# A minibinder for collagen triple helix repeat-containing protein 1

The target was collagen triple helix repeat-containing protein 1 from Lingula unguis.

Target sequence: MNSETESTTLISETYSKKSALTALRVLWSGATRQWNKGQCSRWYFTFNGTECSNPGTIESVKYTYYYDASSVDLHSPFTVQGTCVGLPAGDIILNFAVSYCSGYSGANAATGWGTASNMMAEEIFLDTY

Starting binder: LRPGNTLIVDTKDNPPPGMPPDMPVAEARRRGFRPLWPVIVRRIDPQGREVSRREFEEDVPAQ

Computed backbone of the complex, before any changes:
Amino acid sequence: MNSETESTTLISETYSKKSALTALRVLWSGATRQWNKGQCSRWYFTFNGTECSNPGTIESVKYTYYYDASSVDLHSPFTVQGTCVGLPAGDIILNFAVSYCSGYSGANAATGWGTASNMMAEEIFLDTY
Amino acid sequence: LRPGNTLIVDTKDNPPPGMPPDMPVAEARRRGFRPLWPVIVRRIDPQGREVSRREFEEDVPAQ
């Protein structure tokens, strides 16, 4: 994956969920950069266009600040992972996306940096974990 | 047994011929490269069998 878009859907795939009683575990792993001083990017998952409500949103953020520079071009390992409870059985549109953190508009995000990346989704039993 | 399918999306590094492997995307585009990234989407059933596979190349998106 290789994207320099600050606000977009990066991956969209349908997950066919077999049970309403299971949780959906999701993961993305790859390189990310947010290079502007005092700015914040977020990477997150949505399920049929909505972020997880139980237990809460599945996201990771990158906020950077430099005393002696306005930007630093630093790509680093990054993971977004969580488990969403209460999703229905059937087809779920799973999106992995990047956007600005709330109250920020000047982030300069990069995702993947032309290197290997991975997204996974699977159902799990919460009562057995 | 797993309770459902496993979805796996792999994006691999596959720069075009003659592109240095560590070249920034913006520089690659200035030099006229069109990087295409292989994407492999697999679905694995609860028994561990691959029940679907989609392979395609994705253009490197512009900012």
């Amino acid at each position: 994956m290789n994207s320099e878009t600050e606000s977009t859907t990066l991956i969209s795939e349908t997950y066919s969920k077999k049970s309403a009683l299971t949780a959906l575990r999701v993961l993305w792993s790859g390189a990310t950069r947010q290079w502007n001083k005092g700015q914040c990017s977020r990477w997150y998952f949505t399920f049929n266009g909505t972020e997880c409500s139980n237990p809460g949103t599945i996201e990771s953020v990158k906020y950077t600040y430099y005393y002696d520079a306005s930007s630093v071009d630093l790509h680093s390992p990054f993971t977004v992972q969580g488990t969403c409870v209460g999703l229905p059985a059937g087809d779920i549109i799973l999106n992995f996306a990047v956007s600005y953190c709330s109250g920020y508009s000047g982030a300069n995000a990069a995702t993947g940096w032309g290197t290997a990346s991975n997204m996974m989704a699977e159902e799990i039993f919460l009562d057995t974990y | 047994l797993r309770p459902g399918n496993t979805l796996i999306v792999d994006t691999k590094d596959n720069p075009p011929p003659g592109m240095p492997p560590d070249m920034p995307v913006a520089e690659a585009r200035r030099r006229g490269f069109r990087p295409l990234w292989p994407v492999i989407v697999r679905r694995i059933d609860p028994q561990g069998r691959e029940v679907s596979r989609r392979e395609f190349e994705e253009d490197v998106p512009a900012q």

All structures and all shifts in binding described here were computed, not measured.

## The first strand and its surroundings

The first design combined D10E and T11V in the binder's first strand and was predicted to weaken binding. D10 had hydrogen-bonded to target N118, whereas the longer glutamate only grazed it. V11 kept threonine's backbone pairing with target S117 but lacked its hydroxyl. Either change could have been responsible, and the starting binder remained the working design.

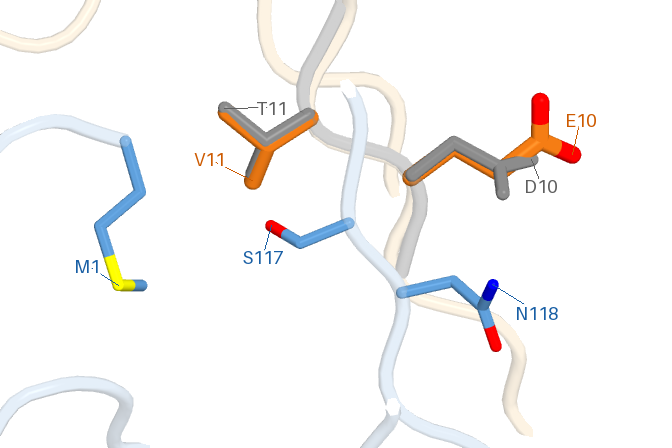
T11V and D10E near target M1, S117 and N118, with old side chains in gray, new ones in orange and target residues in blue. These views use one predicted model apiece and draw its polar contacts as dashes; a bond that most other predictions lack is treated as absent in the text.

R2E, in the binder's opening loop, and I8L, in its first strand, together scored below the working design. R2 had formed a salt bridge with target E122, which a glutamate could not replace, and binder P3 lost much of its packing. L8 still lay against target M120. The charge reversal was a plausible cause, though it was not tested alone.

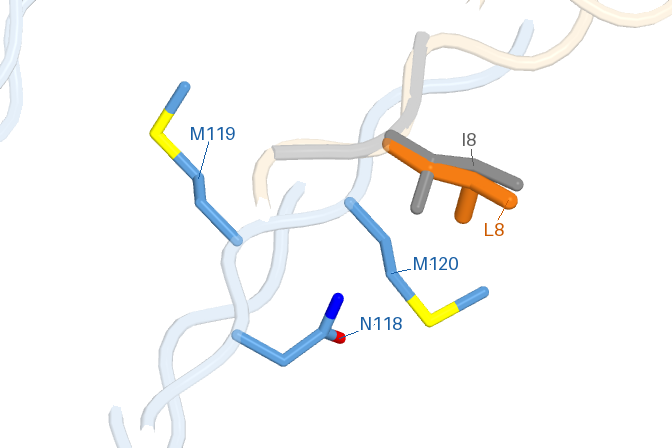
I8L beside target N118, M119 and M120.

A26D with E27D, both in the binder's helix, was predicted to be harmless but no help, and was not kept. Neither position had a steady target contact before or after, which probably explained the tolerance.

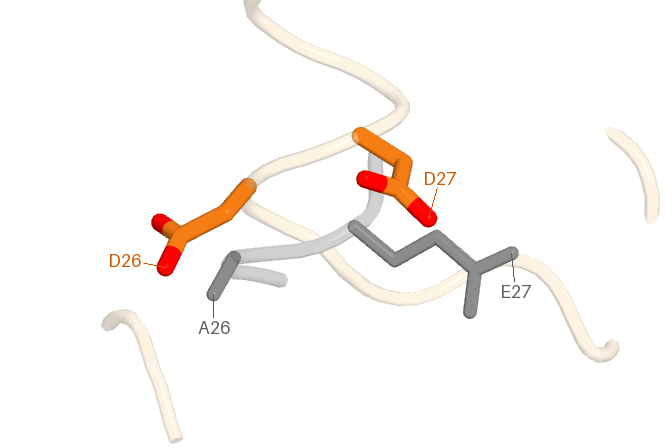
A26D and E27D, with the old binder laid onto the new pose and no target residue near enough to draw.

The first-strand pair V9L and D10S scored level with the working design and was set aside. L9 preserved the backbone pairing with target M119 while its side-chain packing moved from M119 to target I11 and E13. S10 hydrogen-bonded to target N118 as aspartate had, suggesting that this bond needed no charge.

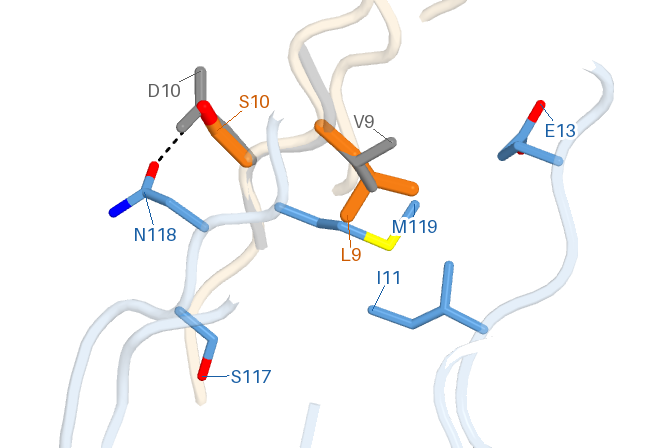
V9L and D10S among target I11, E13, S117, N118 and M119.

N5D, in the opening loop, together with D10E was predicted to improve binding, and this became the working design. D5 kept the backbone hydrogen bond to target Y15 and placed a negative charge near target K18, a plausible attraction. E10 again gave up the bond to target N118, while binder K12, D13 and P15 gained packing on the target loop around W113. D10E had now appeared in both a loss and a gain, so its own effect remained unclear.

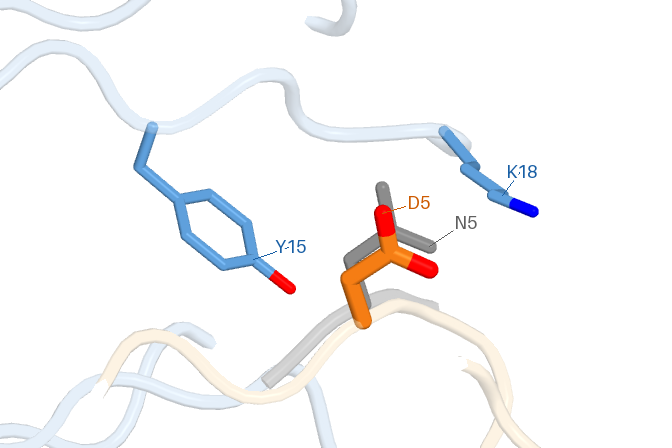
N5D beside target Y15 and K18.

## The second strand and the loops

W37R, in the binder's second strand, was predicted to strengthen binding and was carried forward. The tryptophan had rested against target M1, at the very end of the chain. Arginine instead hydrogen-bonded to the backbone of target L10, and binder T11 gained a hydrogen bond to target S117. A long hydrogen-bond donor reaching a target strand may have been a better anchor than a ring on a chain end.

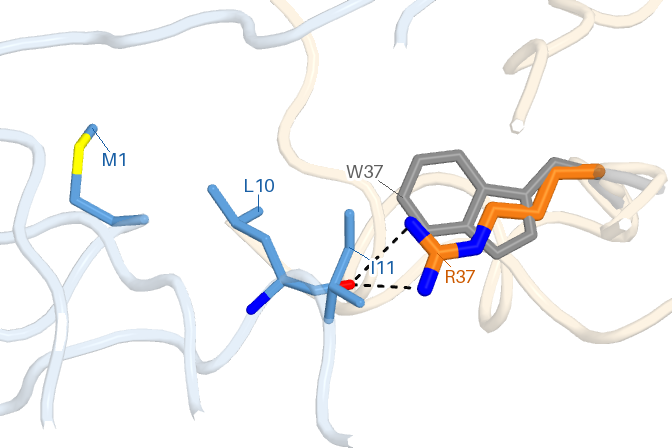
W37R with target M1, L10 and I11.

D22N, in the loop before the binder's helix, left predicted binding about the same and was dropped. D22 had packed against target W35 and made a backbone hydrogen bond to target N108. The neutral amide instead touched and hydrogen-bonded to target D73, apparently an even trade.

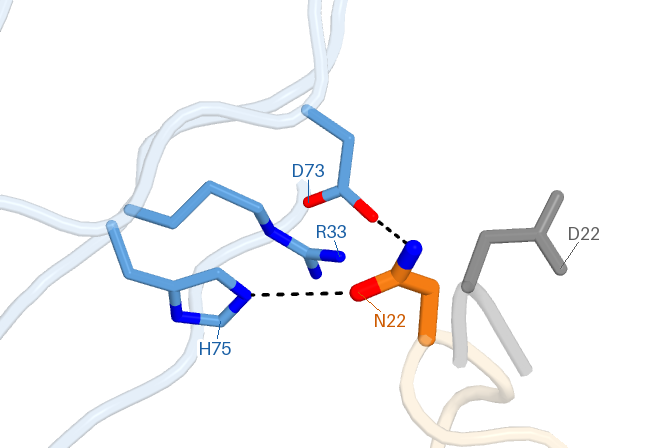
D22N near target R33, D73 and H75, with the old binder laid onto the new pose.

T11V with D13N, in the first strand and the following loop, was strongly disfavored by the calculation. V11 could not keep threonine's side-chain hydrogen bond to target S117, and the binder shifted. N13 sat against target G114 and T115, whereas D13 had packed on G112 and W113, and binder K12 and P15 lost their packing on that loop. Both designs containing T11V had fared worse, which cast suspicion on it without isolating it.

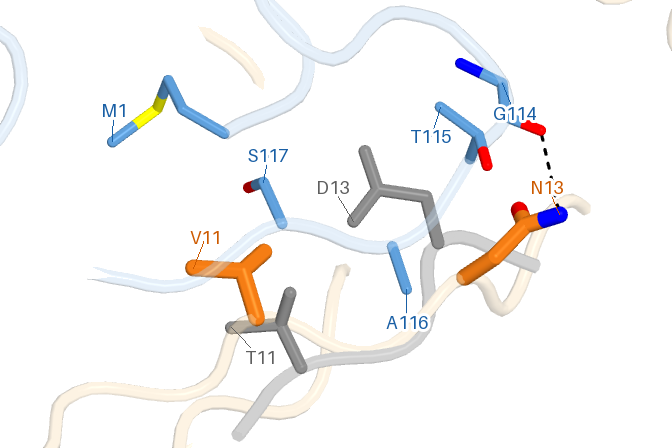
D13N and T11V near target M1, G114, T115, A116 and S117, with the old binder laid onto the new pose.

Pairing D13N with the helix change E27D was predicted to be neutral, so the working design stood. N13 retained aspartate's contacts with target G112, W113 and G114 and added hydrogen bonds to the backbone of T111 and G112. Binder position 27 still had no steady contact. Asparagine could evidently fit this loop, which pointed further toward T11V in the preceding design.

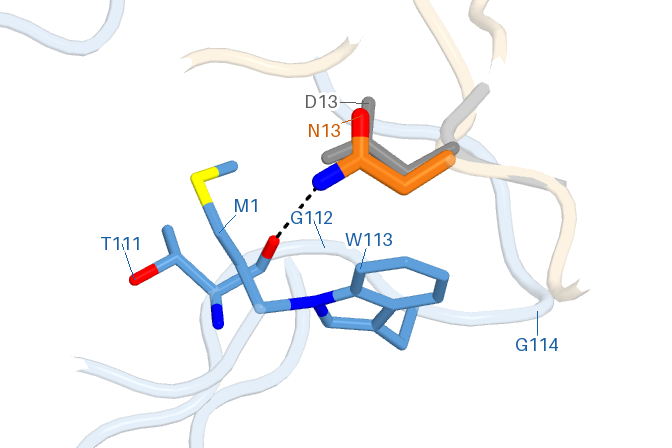
D13N with target M1, T111, G112, W113 and G114.

## The opening loop and the strand pairing

P3Q in the opening loop and L7F in the first strand were together predicted to impair binding severely. P3 had nestled among target T22, E123, I124 and F125, but the flexible, polar glutamine only brushed that patch. F7 kept the backbone pairing with target A121 and the contact with Y15, yet lost leucine's packing on A121. Compact nonpolar side chains seemed to fit better, although the two effects could not be separated.

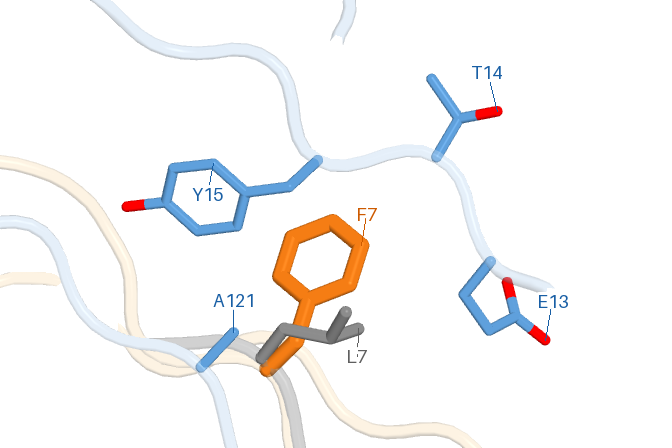
L7F against target E13, T14, Y15 and A121.

R2S alone scored about the same as the working design and was not adopted. Serine lost the salt bridge to target E122 and found no other steady partner, while binder R43 regained contacts with target E13 and T14. The E122 bridge thus looked dispensable, so the earlier loss with R2E and I8L may have come from the added negative charge or from the leucine.

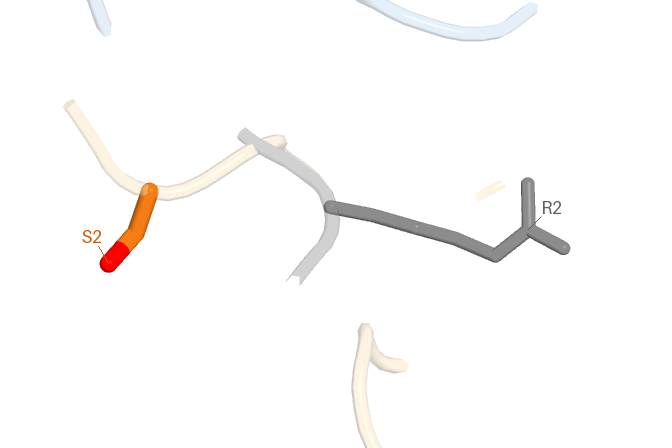
R2S, with the old binder laid onto the new pose and no target residue close enough to show.

V9M in the first strand with V25F in the helix scored far below the working design. M9 made the same contacts as valine, with target I11 and M119. V25 had packed on target W113, whereas the bulkier phenylalanine met G114, and binder K12, D13 and P21 each lost a contact. The ring may have disturbed the fit around the W113 loop, but methionine could not be cleared.

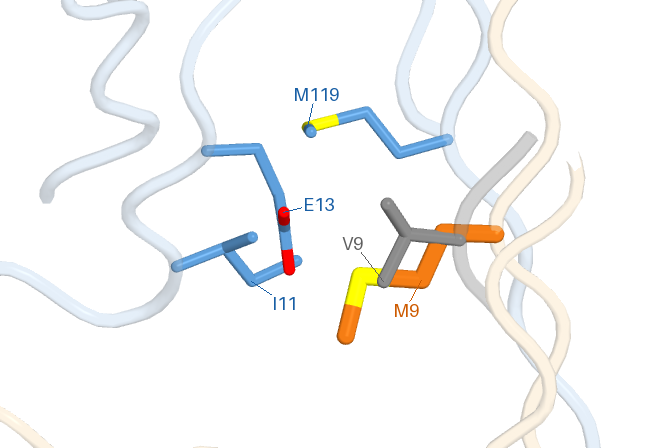
V9M beside target I11, E13 and M119.

## The target's W113 loop and the binder's sheet

D13N with V51I, in the binder's third strand, was favored by the calculation and became the working design. N13 again added hydrogen bonds to the backbone of target T111 and G112, a region suited to an amide that can donate where aspartate cannot. Binder R43 also regained its salt bridge with target E13. Position 51 had no steady contact with either side chain, so the contacts did not clearly explain why this pair gained when D13N with E27D had not.

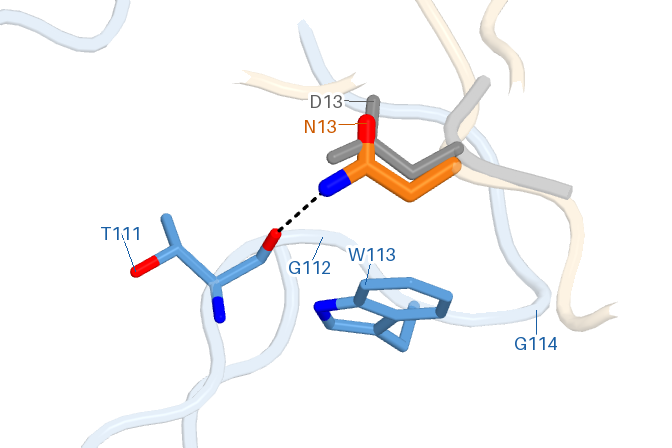
D13N against target T111, G112, W113 and G114.

P21V, in the loop before the helix, with R54E, in the third strand, made little predicted difference and was not retained. Valine reproduced proline's packing on target W35 and its backbone bond to target R33. E54 replaced a salt bridge to target E13 with a like charge close by. That this was tolerated suggested the bridge was secondary, perhaps because binder R43 also paired with E13.

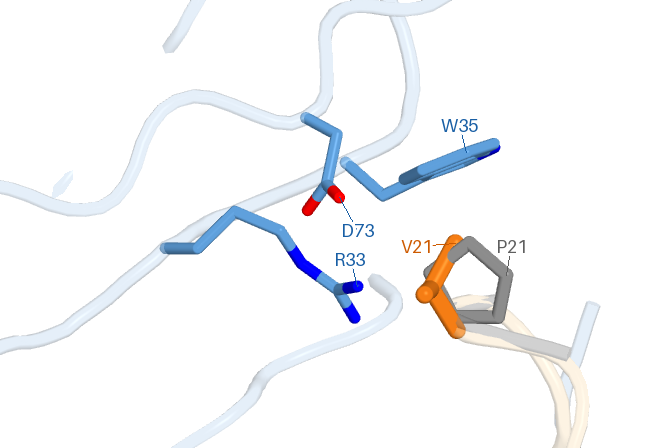
P21V near target R33, W35 and D73.

K12L, just after the first strand, was predicted to be very harmful. Lysine had lain along target G114 and T115, but leucine made no steady contact. The binder shifted, and its N13 lost the bonds to target T111 and G112. The long, unbranched lysine probably helped seat this loop in a way that a shorter, branched side chain could not.

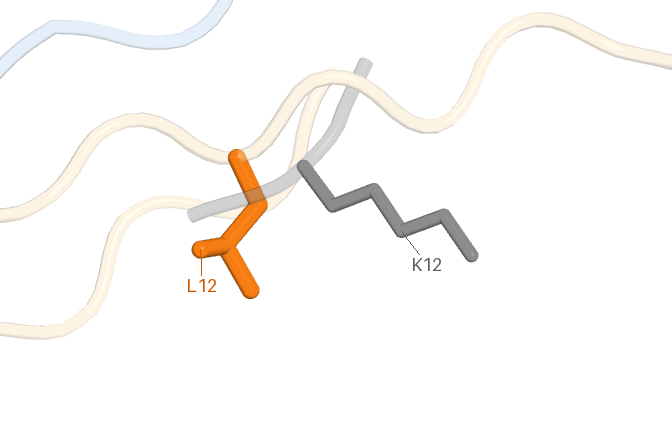
K12L, with the old binder laid onto the new pose and no target residue within drawing range.

V9S and R37K, in the first and second strands, were predicted to weaken binding greatly. Serine kept the backbone pairing with target M119 but lost valine's nonpolar packing on I11 and M119. K37 bonded to the backbone of target G114 instead of L10. The pose moved, and binder K12 and N13 lost contacts with the W113 loop. Either change might have loosened the fit.

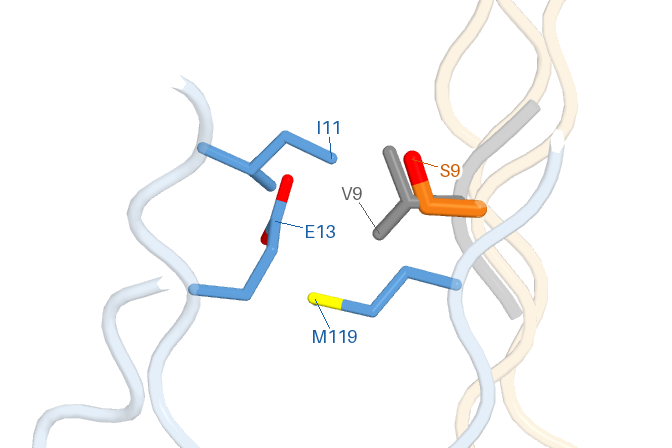
V9S beside target I11, E13 and M119.

V9L with R54K, in the first and third strands, scored on a par with the working design, which was left unchanged. As before, leucine packed on target I11 and E13 in place of valine's I11 and M119. Lysine preserved arginine's salt bridge with target E13. Both changes conserved the original chemistry, a likely reason for the small effect.

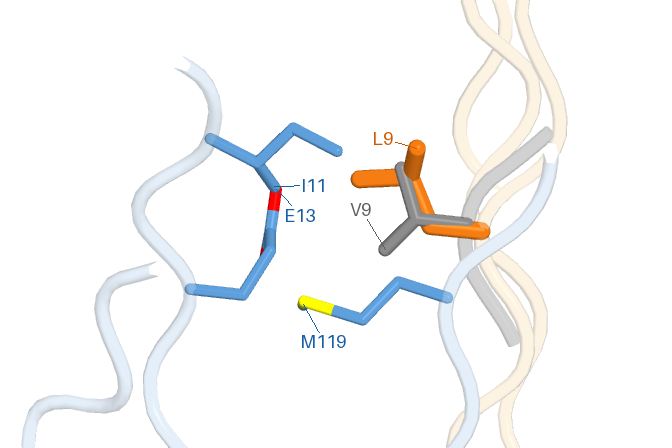
V9L with target I11, E13 and M119.

## The whole interface

The best design carried N5D, D10E, D13N, W37R and V51I. It scored far above the starting binder, and its interface was predicted with confidence.

Final binder: LRPGDTLIVETKNNPPPGMPPDMPVAEARRRGFRPLRPVIVRRIDPQGREISRREFEEDVPAQ

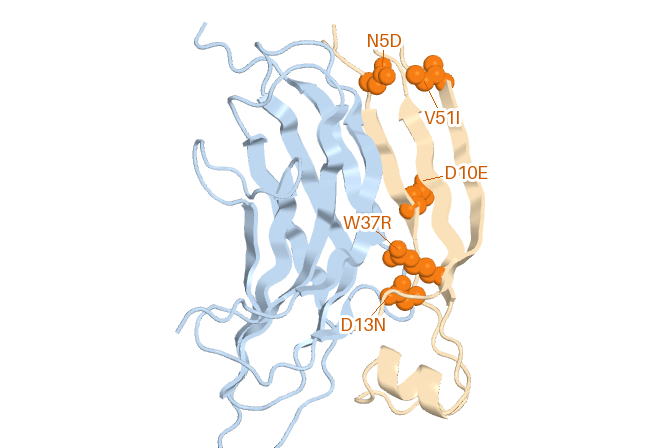
The final complex, with the target in pale blue, the binder in pale orange and side chains that differ from the start as orange spheres.

The predictions favored a binder strand whose positions 7, 9 and 11 paired through their backbones with target A121, M119 and S117. Leucine at 7, valine or leucine at 9 and threonine at 11 suited this strand. Ahead of it, binder P3 covered the patch around target I124, and the acidic D5 formed a salt bridge with target K18.

The target's W113 loop appeared to be the other main anchor, met by binder K12, an amide at 13 and the compact nonpolar P15 and V25. The clearest single-change evidence favored lysine over leucine at binder position 12 and arginine over tryptophan at 37. Binder R43 and R54 offered positive charge to target E13, although position 54 was forgiving, as were 21, 22, 26 and 27.

Besides K12L, the predictions argued against valine at binder position 11, serine or methionine at 9, phenylalanine at 7 or 25, glutamine at 3, lysine at 37, glutamate at 2 and leucine at 8. These were tested only in pairs, so each remained a caution rather than a rule.